Client: The target is a C-type lectin domain-containing protein from Percomorphaceae.

Target sequence: MASSLYFVVLLCLTGGLWTGANAQGKDQSVNPDEDGDCCVSCPPGWTQFENNCYIFYFSAKDWADAEVACIAVGGNLAPVHNKEQLTFIEEMIKRSTGSEVPSWLGGHDAVKEGVWLWSDGSKFDYKFWSAGEPSNGGGAENCMVNAFSGKANDLNCQNKKSYVCGKSLY

Starting minibinder: VPYPYTPEELRMLAMFNSGQGPTPEQREFVREYLELQEQQEEYNRRKGYSRDAREEDEEWERRDERLFERFFGAPPPPPQ

The predicted pose of the binder on its target:
Amino acid sequence: MASSLYFVVLLCLTGGLWTGANAQGKDQSVNPDEDGDCCVSCPPGWTQFENNCYIFYFSAKDWADAEVACIAVGGNLAPVHNKEQLTFIEEMIKRSTGSEVPSWLGGHDAVKEGVWLWSDGSKFDYKFWSAGEPSNGGGAENCMVNAFSGKANDLNCQNKKSYVCGKSLY
Amino acid sequence: VPYPYTPEELRMLAMFNSGQGPTPEQREFVREYLELQEQQEEYNRRKGYSRDAREEDEEWERRDERLFERFFGAPPPPPQ
């Protein structure tokens, strides 16, 4: 029985009326589209941009605790692979809060200064640092925080900040 | 599959992820939140960063929890 696929389809719809469609659009390897397959979609409270889901948390944590919190909800601190992703994250935060709230992203060089990594293990291909950033490893500024100008800064990882979790739809 | 969150956690998540703009009360929370975070960052810069700063972290965490409780009636959700 492929009941697990049907449960995924159930989660794609609003409330109880979806159950009426249960018998038909279920299996599958999702997503080719409209084959009665509701699709994989972001969890409630997450916002989709392209093939990724993002959620903003106000609860201030240091970078490591923020990463643990993102993992607990099925994601990582958000990687940024292009400017459009960063712009989306910035606008999501500004729309929700009315402010440019500095927030942790998934980048760090805490293992070796100058060697930047994403916590989710994807390729670090980011090139959008603010002027003079990453300015200092000076030993102390090892984690990525958004700067709200389409660029990022580095900051000491022990500071407590809001944070953005991301996950891929795949 | 059930949600991974309690109803209170979902309410807090929806507060700042709804796509709607902030209420006046939420804007006041944001101002106080940012002030607290700037105070913490300045304190850390003056004192230096230490792996043994656990007591200081707990003090700032308590301040953060009181701010959240004042505006939302609950502390921020703990990490899983």

Consultant: All structures and binding outcomes here are computed, not measured.

Client: The binder's Leu34 rests against target Val101. What's the verdict on Leu34Phe?

Consultant: Unfavourable, with much weaker predicted binding. The mutant has no reliable bound position, so its contacts are unknown. A rigid aromatic ring may be too bulky beside Val101. Leucine stays.

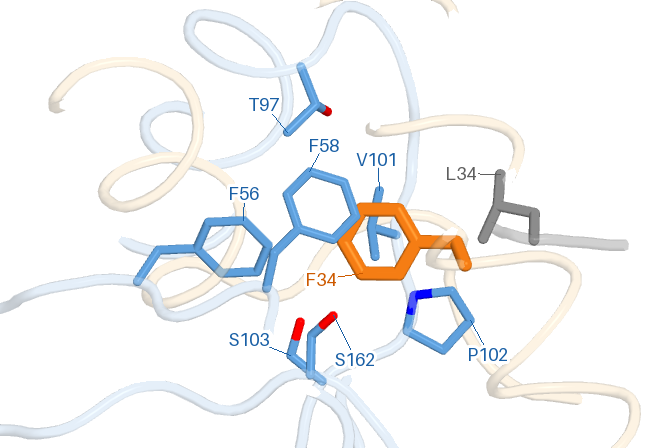
Leu34Phe overlaid on the earlier pose, with the old side chain gray, the new one orange and target residues, including Phe58, Val101 and Pro102, blue. Each close-up shows one of several predicted models, with close polar atoms joined by dashes; some don't hold up in repeat predictions, and the text doesn't count them.

Client: Tyr5, in the binder's opening loop, touches target Val73. Judge the Tyr5Met mutant: does binding drop?

Consultant: No, it's predicted to climb, making this the best design so far. Met5 keeps Val73 and also reaches target Tyr57, perhaps because a flexible hydrophobic chain fits between them. The binder shifts, and its Tyr33 and Gln37 gain hydrogen bonds to the backbones of target Ser59 and Lys160, respectively.

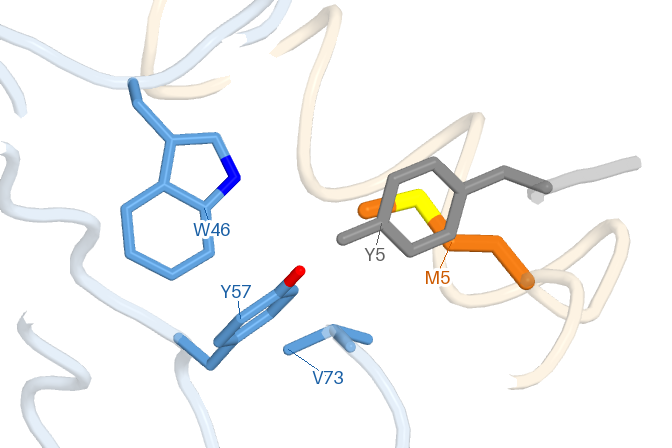
Tyr5Met with target Trp46, Tyr57 and Val73.

Client: Binder Gly19 grazes target Arg95, Gln37 has that backbone bond, and binder Glu41 forms a salt bridge with target Lys161. Are Gly19Glu, Gln37Trp and Glu41Ser together a help, a hindrance, or neither?

Consultant: A large predicted hindrance, so none is kept. No dependable complex emerges. Serine gives up the charge pairing and tryptophan may crowd the target's loop, but I can't single out one replacement.

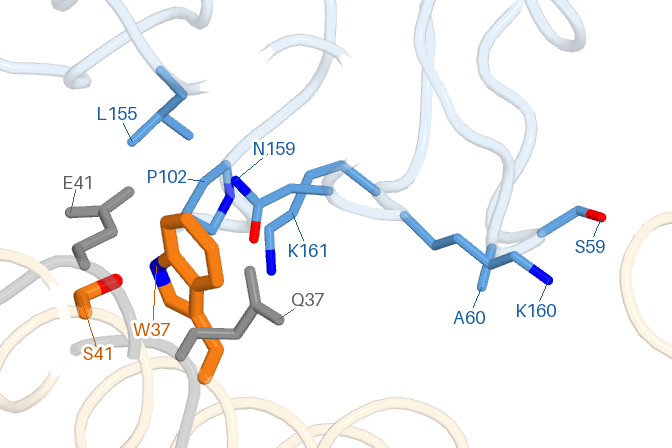
Gln37Trp and Glu41Ser with target Ala60, Lys160 and Lys161.

Client: Binder Tyr3 touches target Ala72 and shares a backbone hydrogen bond with it. Binder Tyr33 lies against target Phe58 and Ser59, hydrogen-bonding to Ser59 and Ser162, while binder Arg51 brushes target Gln158. Is combining Tyr3Pro, Tyr33Phe and Arg51Ala expected to enhance or reduce affinity?

Consultant: Expected to reduce it, so the set is dropped. Pro3 only skims Ala72, and Ala51 has no lasting contact. Phe33 meets target Phe58, Ser59 and Ala60 but lacks tyrosine's hydroxyl. The lost hydrogen bonds are a plausible cause, though the effects aren't separated.

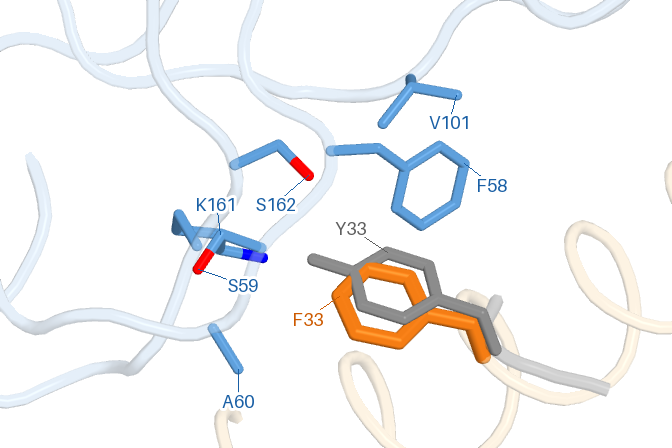
Tyr33Phe with target Phe58, Ser59, Ala60 and Ser162.

Client: Met12, in the binder's first helix, leans on target Phe58. What's the verdict on Met12Leu?

Consultant: Favourable: predicted binding improves, and Leu12 joins Met5 in the best design so far. It still contacts Phe58, and its less flexible chain may settle more readily on the ring. Among other changes, binder Glu9 gains a hydrogen bond to target Ser59 and binder Val30 meets target Thr97, while binder Tyr33 loses some contacts.

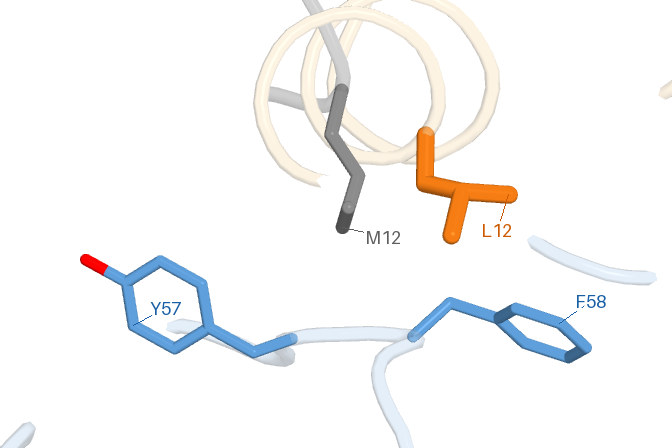
Met12Leu with target Tyr57 and Phe58.

Client: Gln40, in the binder's second helix, has no stable partner on the target. Does binding drop with Gln40Glu?

Consultant: Yes, it drops in the prediction, so glutamine stays. Glu40 only grazes target Lys160, without a salt bridge. Binder Tyr33 regains contacts, but the new bond to target Ser59 goes. The added charge may be costly without a close partner.

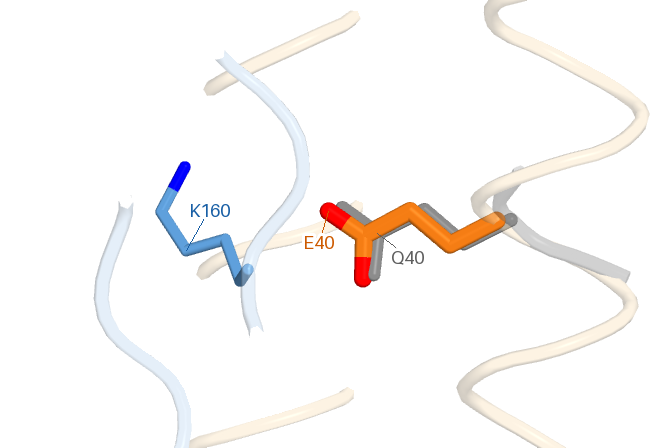
Gln40Glu with target Lys160.

Client: Arg54, in the binder's third helix, also lacks a lasting target contact. Is Arg54Glu a help, a hindrance, or neither?

Consultant: A large hindrance to modelled binding, and it's discarded. Glu54 doesn't engage the target either, so direct contacts don't explain this. Reversing the charge may disturb the binder itself: its Leu12 and Tyr49 lose packing against target Phe58 and Asn159, respectively, although other contacts form.

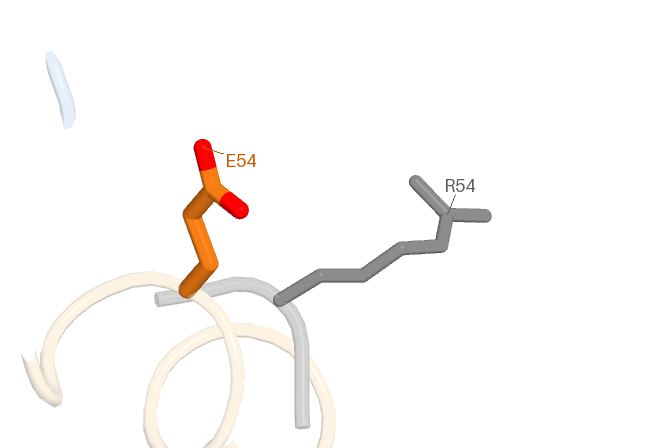
Arg54Glu, with no target residue near enough to draw.

Client: Asn44, in the binder's second helix, brushes target Asn159. Is Asn44Phe expected to be affinity-enhancing or affinity-reducing?

Consultant: Expected to be neither. The ring finds no steady partner, so its extra hydrophobic surface apparently goes unused. Asn44 remains.

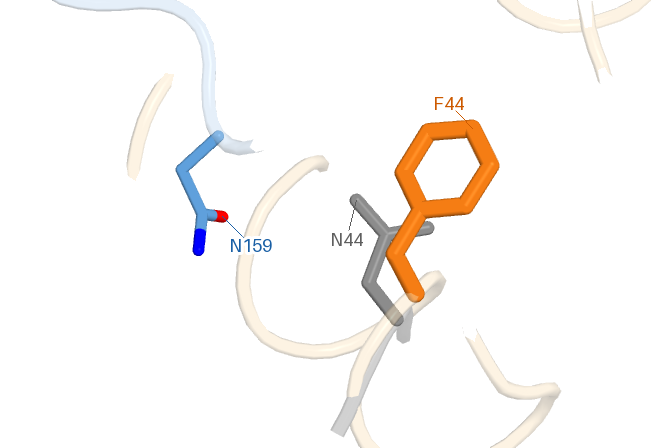
Asn44Phe with target Asn159.

Client: Binder Glu9 hydrogen-bonds to target Ser59 and pairs with target Lys61. Binder Glu35 has no regular contact, and binder Asp64 skims target Ala60. What's the verdict on Glu9Asp, Glu35Gln and Asp64Arg together?

Consultant: Favourable: computed binding improves, and all three enter the best design so far. Asp9 keeps the Ser59 bond, though not the salt bridge in this model. Gln35 stays unengaged, and Arg64 just reaches target Lys160. These contacts don't account for the gain, and no one replacement can take the credit.

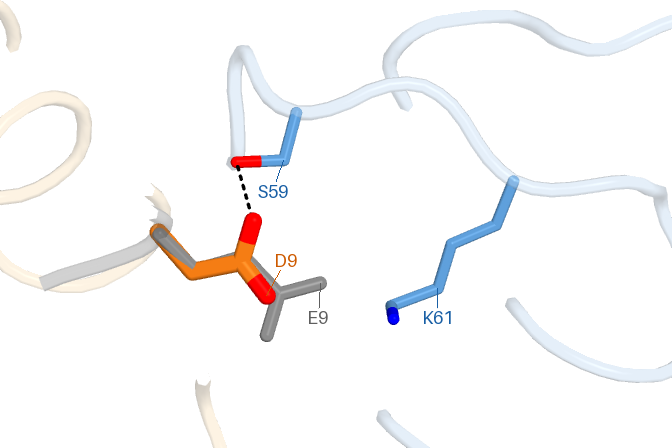
Glu9Asp with target Ser59 and Lys61.

Client: Binder Leu13 sits against target Tyr57, and binder Leu34 against target Val101. Binder Gln37 now lightly touches target Ala60 and Lys160 through Ser162. Judge the mutant with Leu13Tyr, Leu34Gln and Gln37Asn: does binding drop?

Consultant: No, it's predicted to climb, and this becomes the best design so far. Tyr13 spans Ile55 and Tyr57 on a target strand, Gln34 keeps Val101, and Asn37 grazes Ala60 and Lys160. Tyrosine's broader face may help, though its effect isn't isolated. Glutamine, slimmer and more flexible than phenylalanine, seems to fit at 34.

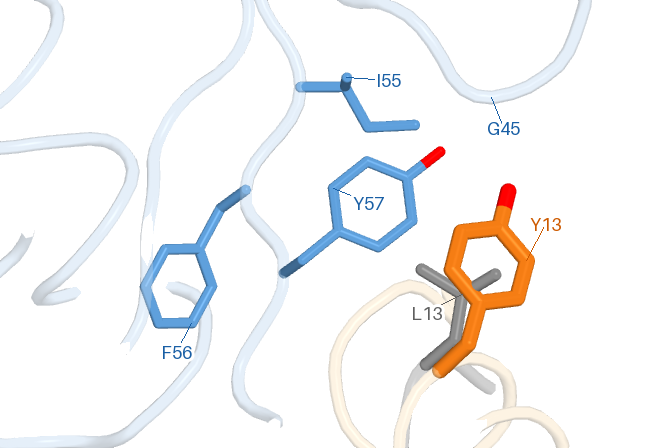
Leu13Tyr with target Ile55, Phe56 and Tyr57.

Client: Binder Gln40 now brushes target Lys160. Could you give me your verdict on Gln40Trp: a help, a hindrance, or neither?

Consultant: A severe predicted hindrance, so it's left out. The binder can't be placed with confidence. Since glutamate also fares worse, this position may prefer a neutral side chain of modest size.

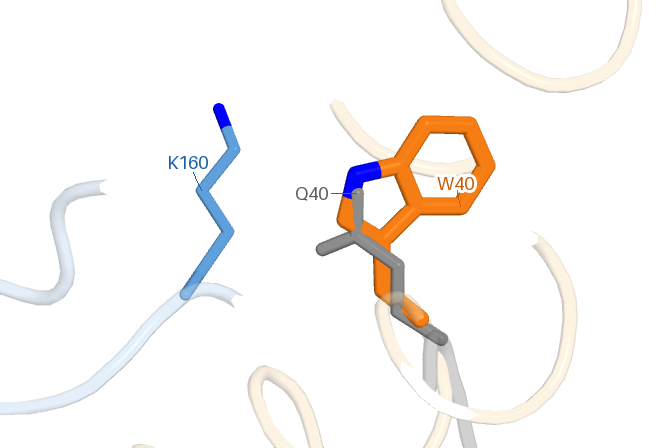
Gln40Trp overlaid on the earlier pose, with target Lys160.

Client: Arg51, in a binder loop, now makes no persistent contact. Is Arg51Ala alone expected to enhance or reduce affinity?

Consultant: Expected to do neither, and arginine stays. Alanine is equally unengaged. That suggests the earlier loss with Tyr3Pro and Tyr33Phe comes from one or both of those, although the surrounding sequence now differs.

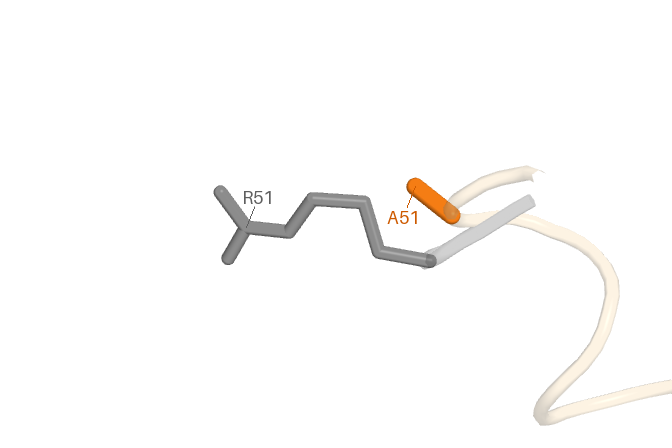
Arg51Ala, with no target residue close enough to show.

Client: Binder Tyr3 lies on Val68 and Ala72 of a target helix, while binder Glu56 and Ala74 have no steady contacts. What's the verdict on Tyr3Glu, Glu56Ala and Ala74Pro?

Consultant: Neutral. Predicted binding is about unchanged, and none is adopted. None of the new residues holds on to the target, so Tyr3's packing looks dispensable, unless the other replacements offset its loss.

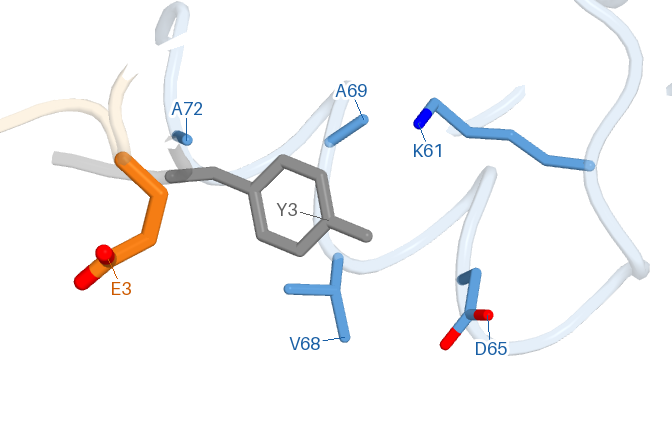
Tyr3Glu with target Val68, Ala69 and Ala72.

Client: Binder Gln20 and Gly21 skim target Arg95, and binder Asn37 skims target Ala60 and Lys160. Does binding drop with Gln20Arg, Gly21Pro and Asn37Met?

Consultant: No, it holds roughly steady in the prediction, and the set isn't kept. Met37 packs against Ala60 and Lys160, Pro21 still grazes Arg95, and Arg20 has no stable contact. Losses elsewhere, including binder Tyr13's contact with target Ile55, may cancel the new packing.

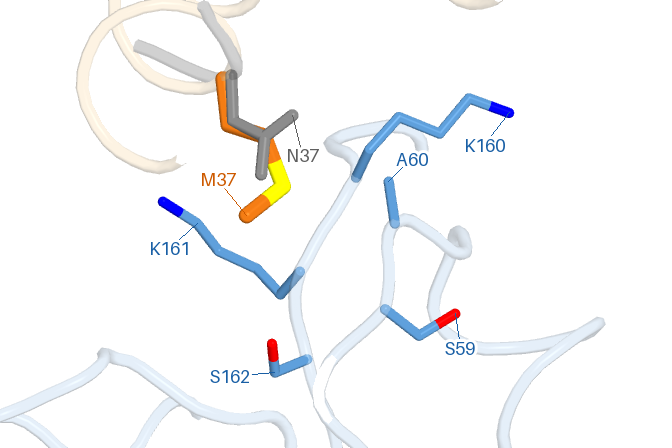
Asn37Met with target Ala60, Lys160 and Lys161.

Client: Lys47, in the binder's second helix, has no consistent target contact. Is Lys47Asn a help, a hindrance, or neither?

Consultant: Neither, really, for predicted binding. Asparagine makes no lasting contact either, which probably explains the indifference. Lysine stays.

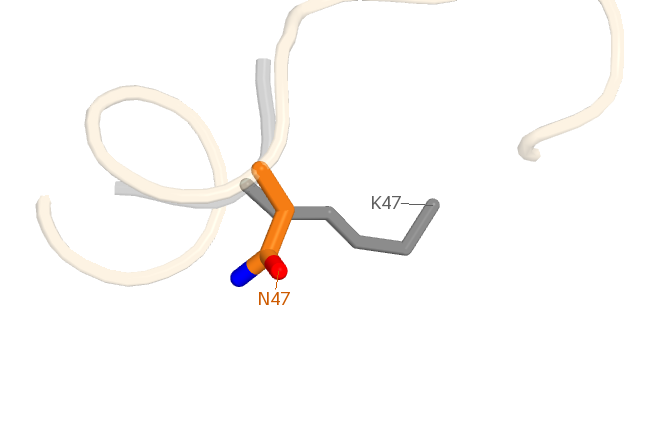
Lys47Asn, with no target residue within drawing distance.

Client: Which design comes out best overall?

Consultant: The one carrying Tyr5Met, Glu9Asp, Met12Leu, Leu13Tyr, Leu34Gln, Glu35Gln, Gln37Asn and Asp64Arg. Its interface is confidently modelled, and its predicted binding is far better than the starting design's.

Final sequence: VPYPMTPEDLRLYAMFNSGQGPTPEQREFVREYQQLNEQQEEYNRRKGYSRDAREEDEEWERRRERLFERFFGAPPPPPQ

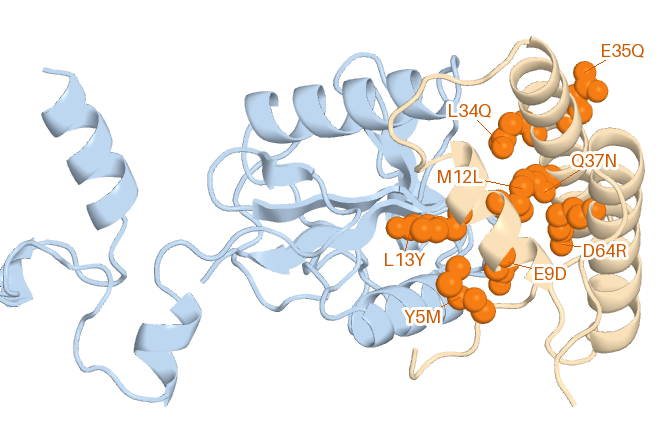
The whole final complex, with the target pale blue, the binder pale orange and side chains that differ from the start as orange spheres.

Client: So what does this target want from a binder?

Consultant: The predictions favour hydrophobic and aromatic side chains around target Phe58, supplied by binder Leu12, Phe16, Phe29, Val30 and Tyr33, with Tyr33 also hydrogen-bonding to the target's backbone. Binder Tyr13 extends the packing to target Ile55 and Tyr57, and binder Pro22 covers target Ser96 through Gly98. Only binder Met5 and Leu12 show gains in isolation, and Met5 isn't among the final model's main contacts.

Around that core, the models place binder acids against target lysines: Asp9 with Lys61, Glu41 with Lys161, and Asp57 with Lys160. Binder Tyr49 adds packing and a hydrogen bond at target Asn159.

On the binder, the predictions argue against phenylalanine at 34, glutamate or tryptophan at 40, and charge reversal at 54, even though that residue has no steady target contact. More tentatively, since the evidence comes from combined replacements, they favour keeping Tyr33's hydroxyl and Glu41's charge, and avoiding tryptophan at 37.